Interviewer: A glutamine on one of the target's strands lies against the designed binder. The target is a pyridoxamine 5'-phosphate oxidase-related FMN-binding protein from Actinomycetes, or possibly one domain of it, and the binder is a 64-residue minibinder.

Target: MTEGERDRQLQVLDVDECYRLLATEQIGRLGVNAEHYPLIFPVNFALDGTTIVIRTDTGTKLSAADHANVTFEVDQIDRGTRAGWSVLVRGLAEEVTAEHRAELVERTRASGVEPWAPGEHGHWMRLIPQQISGRRIVPGRLPPAFEPAAYP

Starting binder: DEKEEAVIDLIKRSNKAKSEEDFIEIFKKIKKLKEKFKDDGDMQDYLEKLYIMYEKKFEEFIKQ

Predicted structure:
């Protein structure tokens, strides 16, 4: 009995569960490559079907992420139980502008990510996931450093 | 939602892909989905972007 509990310190999540968990959160971390560094920005997000809609209020993240392969991470850790989960998304991010089809623009804006400051500085991005992986952390341990072999 | 389930299936297949045949099946599936949803412009754009991304992943796979 106790051996079985020790053997299950890290659970690999399937894609359906990853999407379910993403739907319960509103803040994630967008990873981009800029000027020889991987930069990470907290962003508000919402799901629109299988895509991730992100609102950015500046052009700084936008220039590094537009038409680029990016990463996106969401997690939740319960300090009381020392348990939680994380979801990592790899995919393509693109800004959605008035030059896109009206239906896409409308869906993007309707996703529920509210702008903090409306106006000309507000930008909408869509992240199209190519790969989604996730882990659930069982009580008493966090996973080791990220490695490709640790994500099946 | 039928469209969401189809995209999730593609992502699952990509996560498990370990052979050229696995990638070929992904591309075949995308082609079928493009025909099935031919009147949905947003879905067409989405599937095209997935195709390009999986094509790059396939190219990297065969270089190994």
């Amino acid at each position: 009995m106790t051996e079985g509990e020790r053997d299950r310190q890290l659970q690999v999540l399937d894609v359906d569960e990853c999407y379910r968990l993403l739907a319960t959160e509103q803040i994630g971390r967008l990873g981009v490559n800029a000027e020889h560094y991987p930069l990470i920005f907290p962003v508000n997000f919402a799901l629109d079907g299988t895509t991730i809609v992100i609102r950015t209020d500046t052009g700084t993240k936008l220039s590094a992420a537009d038409h680029a392969n990016v990463t996106f991470e969401v997690d939740q850790i319960d300090r009381g139980t020392r348990a939680g989960w994380s979801v990592l998304v790899r995919g393509l991010a693109e800004e959605v502008t008035a030059e896109h089809r009206a239906e896409l623009v409308e869906r993007t804006r309707a996703s529920g990510v509210e702008p903090w400051a409306p106006g000309e500085h507000g930008h909408w991005m869509r992240l199209i996931p190519q790969q989604i992986s996730g882990r659930r952390i069982v009580p008493g341990r966090l996973p080791p450093a990220f490695e490709p072999a640790a994500y099946p | 939602d039928e469209k969401e389930e189809a995209v999730i299936d593609l992502i699952k297949r990509s996560n498990k892909a370990k052979s050229e045949e696995d990638f070929i099946e992904i591309f075949k599936k995308i082609k079928k989905l493009k025909e099935k949803f031919k009147d949905d412009g947003d879905m067409q754009d989405y599937l095209e972007k997935l195709y390009i991304m999986y094509e790059k992943k396939f190219e990297e796979f065969i270089k190994q």

What surrounds that glutamine?

Designer: The target's Gln130 shares a sheet with Thr51, Leu92 and Ile128, near a helix bearing Val15 and Tyr19. The binder meets this surface with its first and third helices. All structures and outcomes here come from prediction, and none is measured.

Interviewer: What does Y46H+L50F do in the binder's third helix?

Designer: It ranks level with the start, which stays. His46 keeps the target's Ile128 but gives up Thr51 and the hydrogen bond to Thr50, while Phe50 only grazes the strand. The binder's Tyr54 also loses its bond to the Gln130 backbone, at no evident net cost.

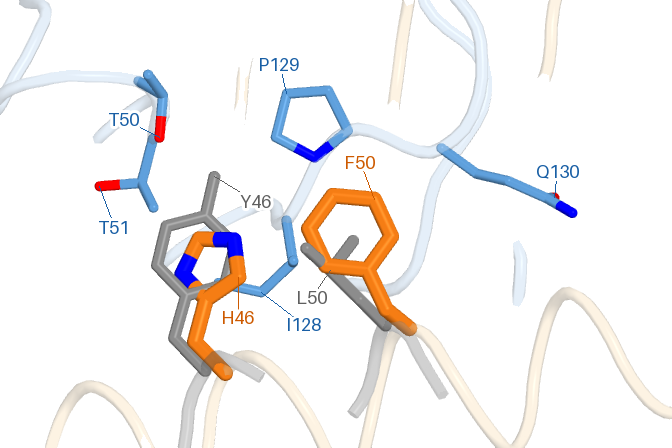
Y46H+L50F near the target's Thr50, Thr51 and Ile128, with old side chains gray, new ones orange and target residues blue. Throughout, dashed lines are the polar contacts of just the one model drawn; the text counts only contacts that most of the models share.

Interviewer: And S14N+K57S?

Designer: The pair is predicted to strengthen binding and becomes the best design so far. Lys57 only brushes the target, whereas Ser57 hydrogen-bonds to Gln130. Asn14, like the serine before it, makes little contact. A short hydroxyl side chain plausibly suits the glutamine, though either mutation could contribute.

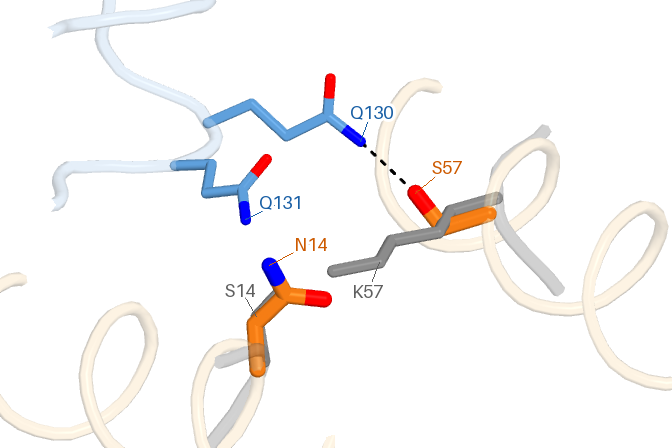
S14N+K57S beside the target's Gln130 and Gln131.

Interviewer: How about E21Q+I24L, in the second helix?

Designer: Predicted binding is essentially unchanged, so neither is kept. These positions have no lasting contact with the target before or after.

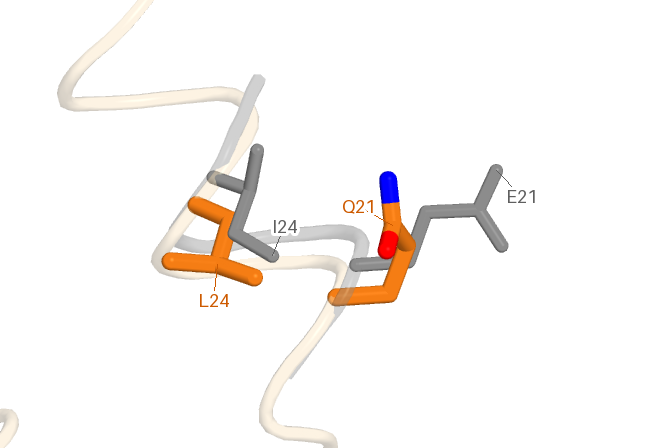
E21Q+I24L, with no target residue close enough to draw.

Interviewer: What comes of E4Y+M53F?

Designer: It ranks lower than the best design so far. Tyr4 rests on the target's Gly49 and Thr50, as the glutamate does. Met53, however, lies across Gly91, Leu92, Ile128 and Gln130, and Phe53 holds only Gln130. Hydrogen bonds to Gln130 from the backbone at 53 and from Ser57 disappear. A rigid ring may follow this surface less well than flexible methionine.

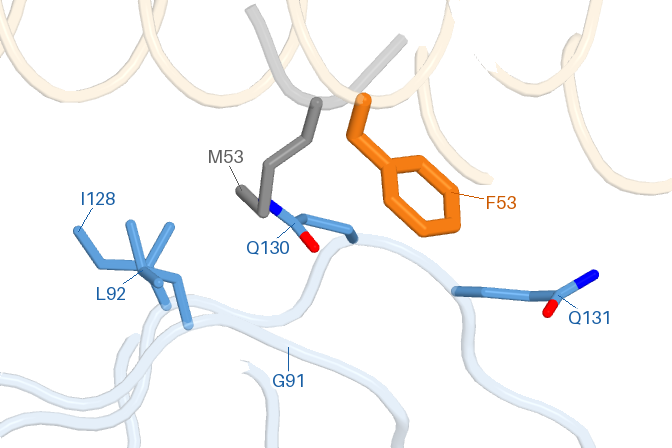
M53F among the target's Gly91, Leu92, Ile128 and Gln130.

Interviewer: And I11S+Y54F?

Designer: Predicted binding is far weaker. The mutant cannot be placed reliably on the target, so its contacts are unknown. Serine removes the hydrophobic bulk that Ile11 sets against the target's Val15 and Ile132, and phenylalanine lacks the hydroxyl Tyr54 offers the Gln130 backbone. Either loss might be responsible.

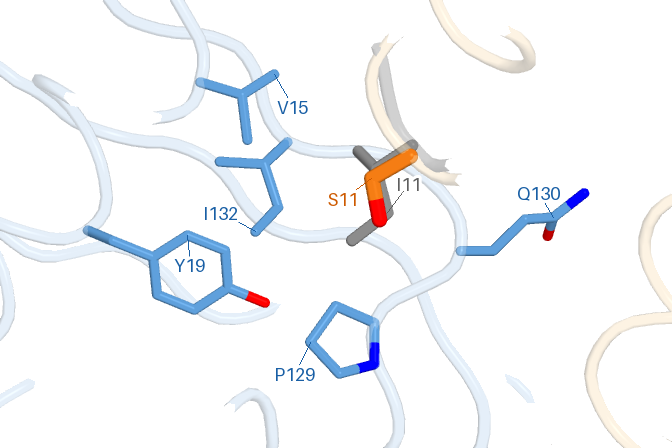
I11S, overlaid on the earlier design's pose, near the target's Val15, Tyr19 and Ile132.

Interviewer: Where does K12L+N14H land?

Designer: It ranks lower. Leu12 still touches the target's Val15 but cannot form lysine's salt bridge with Asp16. His14 remains at the fringe, and Ser57 loses its bond to Gln130. The missing charge pair is a likely contributor.

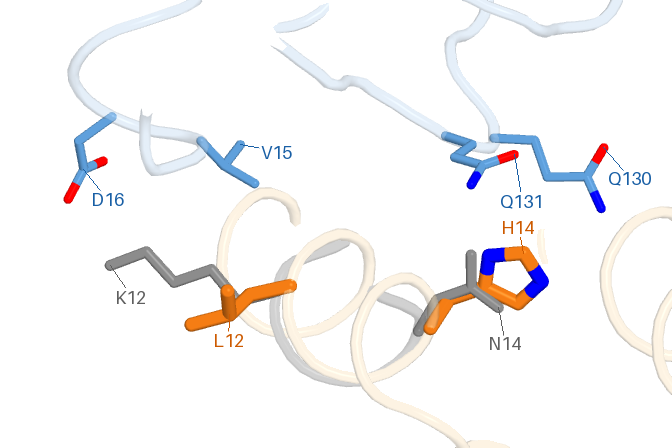
K12L+N14H with the target's Val15, Asp16, Gln130 and Gln131.

Interviewer: What about N15A+G41A?

Designer: That is expected to hurt. The binder's Asn15 hydrogen-bonds to the backbone of the target's Ile132, which alanine's methyl cannot do. Ala41 settles against Arg101, which glycine merely skims, but that apparently fails to compensate.

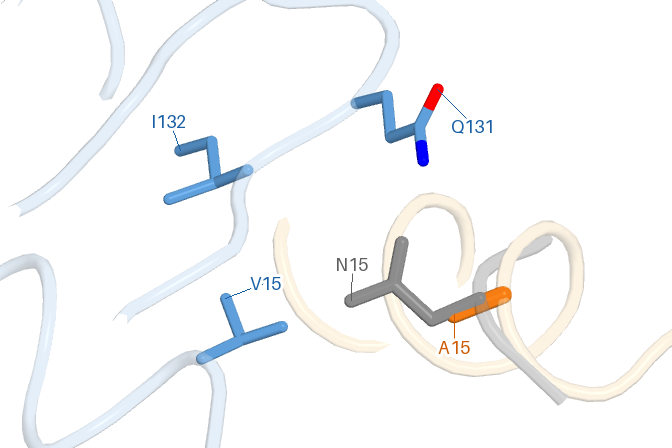
N15A near the target's Val15, Gln131 and Ile132.

Interviewer: How does Y46F+Y54K fare?

Designer: This mutant is predicted to bind much more weakly. Phe46 retains the target's Ile128 but loses Thr50 and Thr51. Lys54 hardly reaches Gln130, and Met53 loses both Ile128 and its backbone bond to Gln130. New contacts from Ile11 and Asn14 don't make up for it. Since His46 sheds the same contacts without a net penalty, I suspect the missing ring at 54.

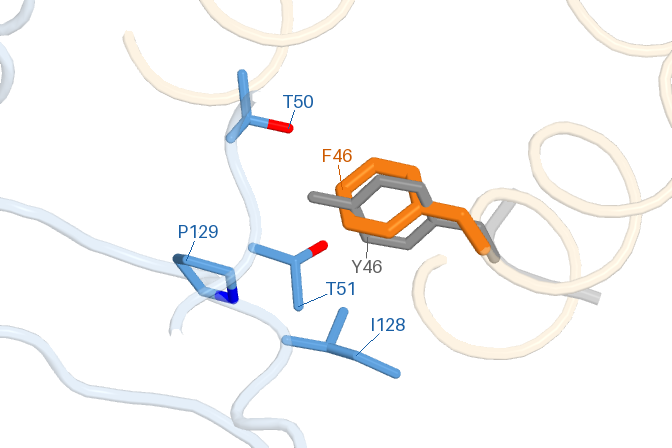
Y46F beside the target's Thr50, Thr51 and Ile128.

Interviewer: And Y46V+M53F?

Designer: Predicted binding is weaker. Val46 reaches only the target's Ile128, and Phe53 leaves Gly91, Leu92 and Ile128 for Gln130 and Gln131. Ser57 loses its hydrogen bond, and a salt bridge to Arg101 gives way to one with Arg126. Both mutants with Phe53 lose ground, which points toward that ring without isolating it.

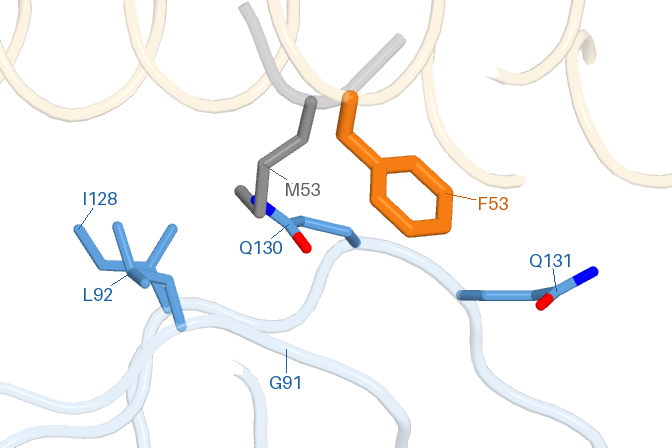
M53F with the target's Leu92, Ile128, Gln130 and Gln131.

Interviewer: What happens with L50Y+M53E?

Designer: It ranks far lower. Tyr50 gains contact with the target's Gln130, but Glu53 keeps only Leu92, and the hydrogen bonds from Tyr46 and Tyr54 vanish. A carboxylate is probably costly on this largely nonpolar patch, and the bulkier Tyr50 may also displace its neighbors.

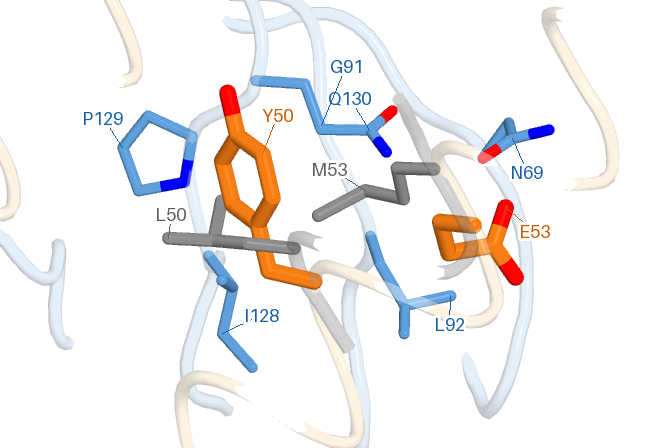
L50Y+M53E near the target's Gly91, Leu92, Ile128 and Gln130.

Interviewer: And I11L+G41A?

Designer: This one is predicted to bind more tightly, and it is now the best design so far. Ile11 touches the target's Val15 and Ile132, while Leu11 adds Tyr19, Pro129 and Gln130. Asn14 gains a hydrogen bond to the Gln130 backbone, and Ala41 meets Arg101. Leucine branches farther from the backbone, which may fill this space better. Ala41 also appears in a lower-ranking mutant, so I lean toward leucine as the cause.

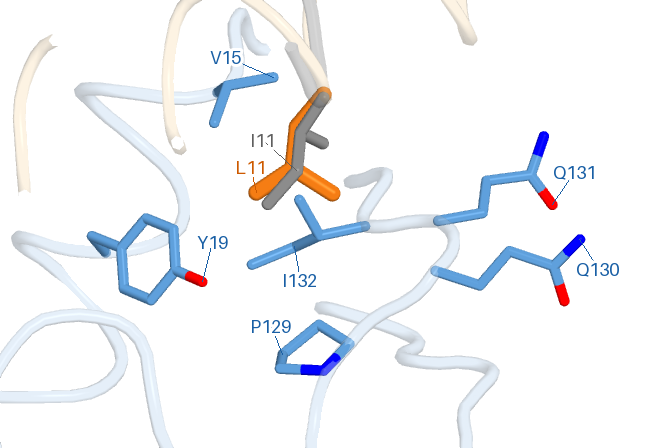
I11L among the target's Val15, Tyr19, Pro129, Gln130 and Ile132.

Interviewer: What does A6G+Y46I do to that design?

Designer: It is expected to help, and both mutations carry forward. Position 6 stays clear of the target. Ile46 gives up the hydrogen bond to Thr50 but lies against Thr51 as well as Ile128. The binder's Asp42 switches from Arg101 to Arg126 and leaves the like-charged Glu103, Asp45 also pairs with Arg126, and Leu11 reaches Gln131. A compact hydrophobic residue may let the helix seat more closely.

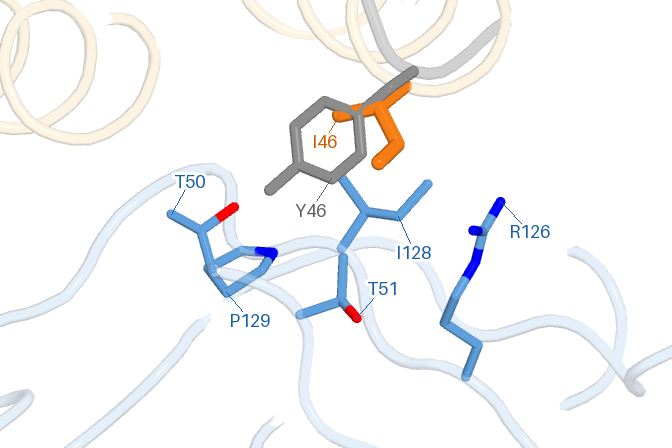
Y46I with the target's Thr50, Thr51, Arg126 and Ile128.

Interviewer: How about D1S+K34Q?

Designer: The ranking hardly moves, and the best design so far stands. Both positions, at the binder's tip and in its second helix, remain out of steady contact with the target.

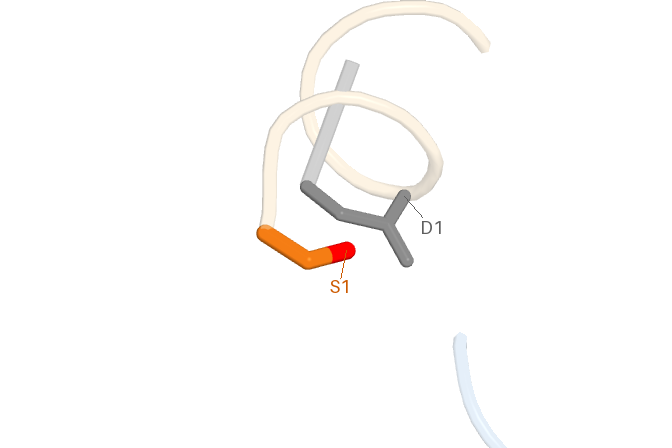
D1S, with no target residue near enough to show.

Interviewer: And E4A+K34Q?

Designer: Predicted binding stays about the same, so this is set aside. Ala4 just grazes the target's Thr50, where Glu4 leans on Gly49 and Thr50, and Gln34 makes no lasting contact. That loop contact seems dispensable.

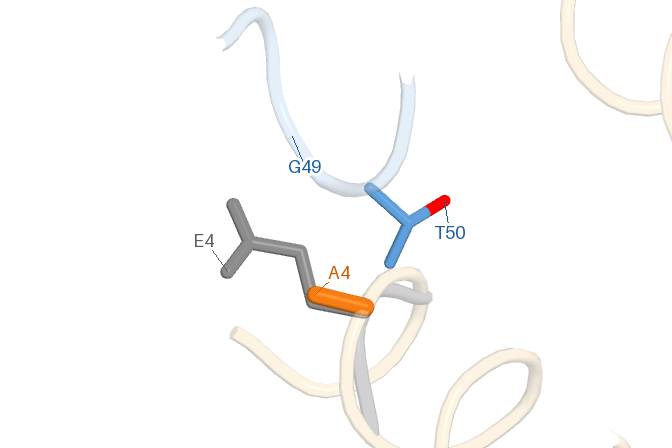
E4A beside the target's Gly49 and Thr50.

Interviewer: What of K3F+L10I?

Designer: It ranks about level and isn't kept. Neither first-helix position engages the target, before or after. Asp42 returns to Arg101, while the Arg126 bridges and Leu11's contact with Gln131 drop out, so those bridges alone probably don't explain the earlier gain.

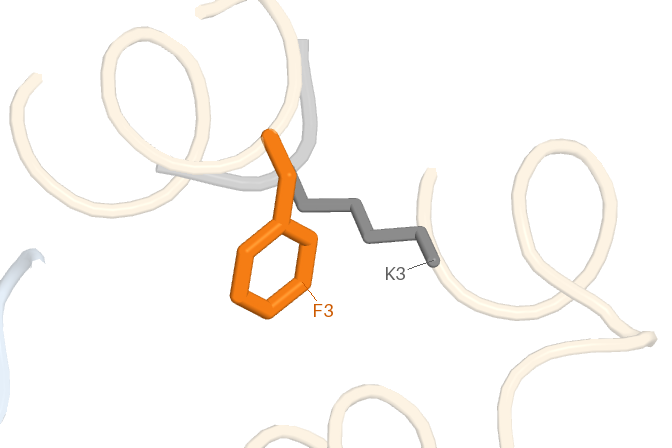
K3F, with no target residue close enough to appear.

Interviewer: And V7L+I46F?

Designer: The pair is predicted to weaken binding. Leu7 has less contact with the target's Thr50 than valine does, and Phe46 keeps Ile128 but loses Thr51. The Arg126 bridges go too, although Glu4 gains hydrogen bonds to Thr50. The larger side chains may fit poorly around these threonines.

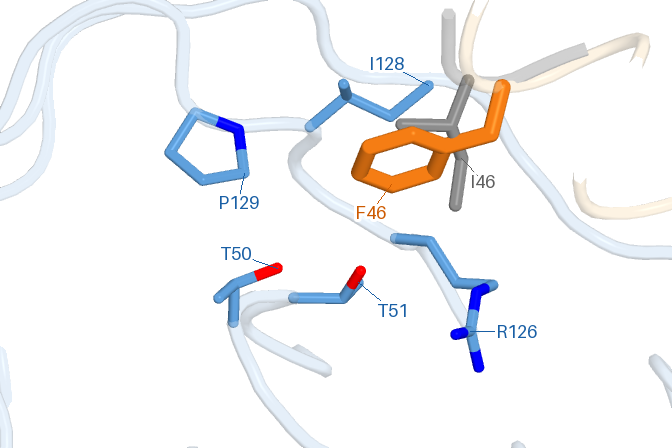
I46F near the target's Thr50, Thr51, Arg126 and Ile128.

Interviewer: Which design is best overall?

Designer: The one carrying A6G+I11L+S14N+G41A+Y46I+K57S. It ranks far higher than the start, and its interface is predicted with confidence.

Final binder: DEKEEGVIDLLKRNNKAKSEEDFIEIFKKIKKLKEKFKDDADMQDILEKLYIMYEKSFEEFIKQ

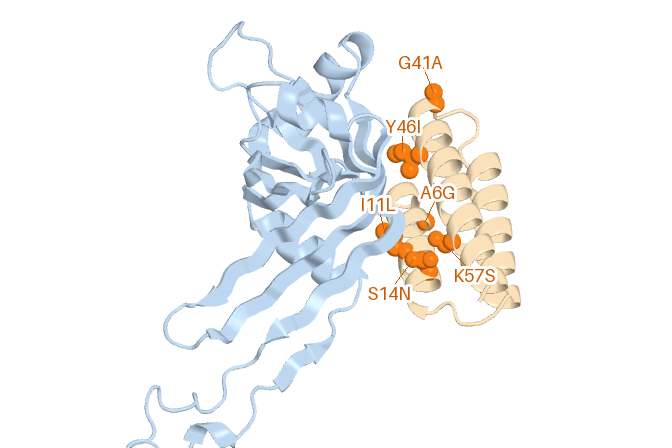
The final complex, with the target pale blue, the binder pale orange and side chains that differ from the start as orange spheres.

Interviewer: What does this target want from a binder?

Designer: The predictions favor aliphatic side chains shaped to its surface: Leu11 between the target's Val15, Tyr19 and Ile132, Ile46 against Thr51 and Ile128, and flexible Met53 across Gly91, Leu92 and Ile128. Around them they favor hydrogen bonds, with the binder's Asn14, Tyr54 and Ser57 addressing Gln130, and Asn15 the backbone of Ile132. Complementary charges complete the interface, Lys12 pairing with the target's Asp16, Lys49 with Glu94, and Asp42 and Asp45 with a nearby arginine.

Because the mutations come in pairs, individual blame is an inference. Still, the predictions argue against serine at 11, phenylalanine at 46, a ring or an acid at 53, and replacing Lys12, Asn15 or Tyr54.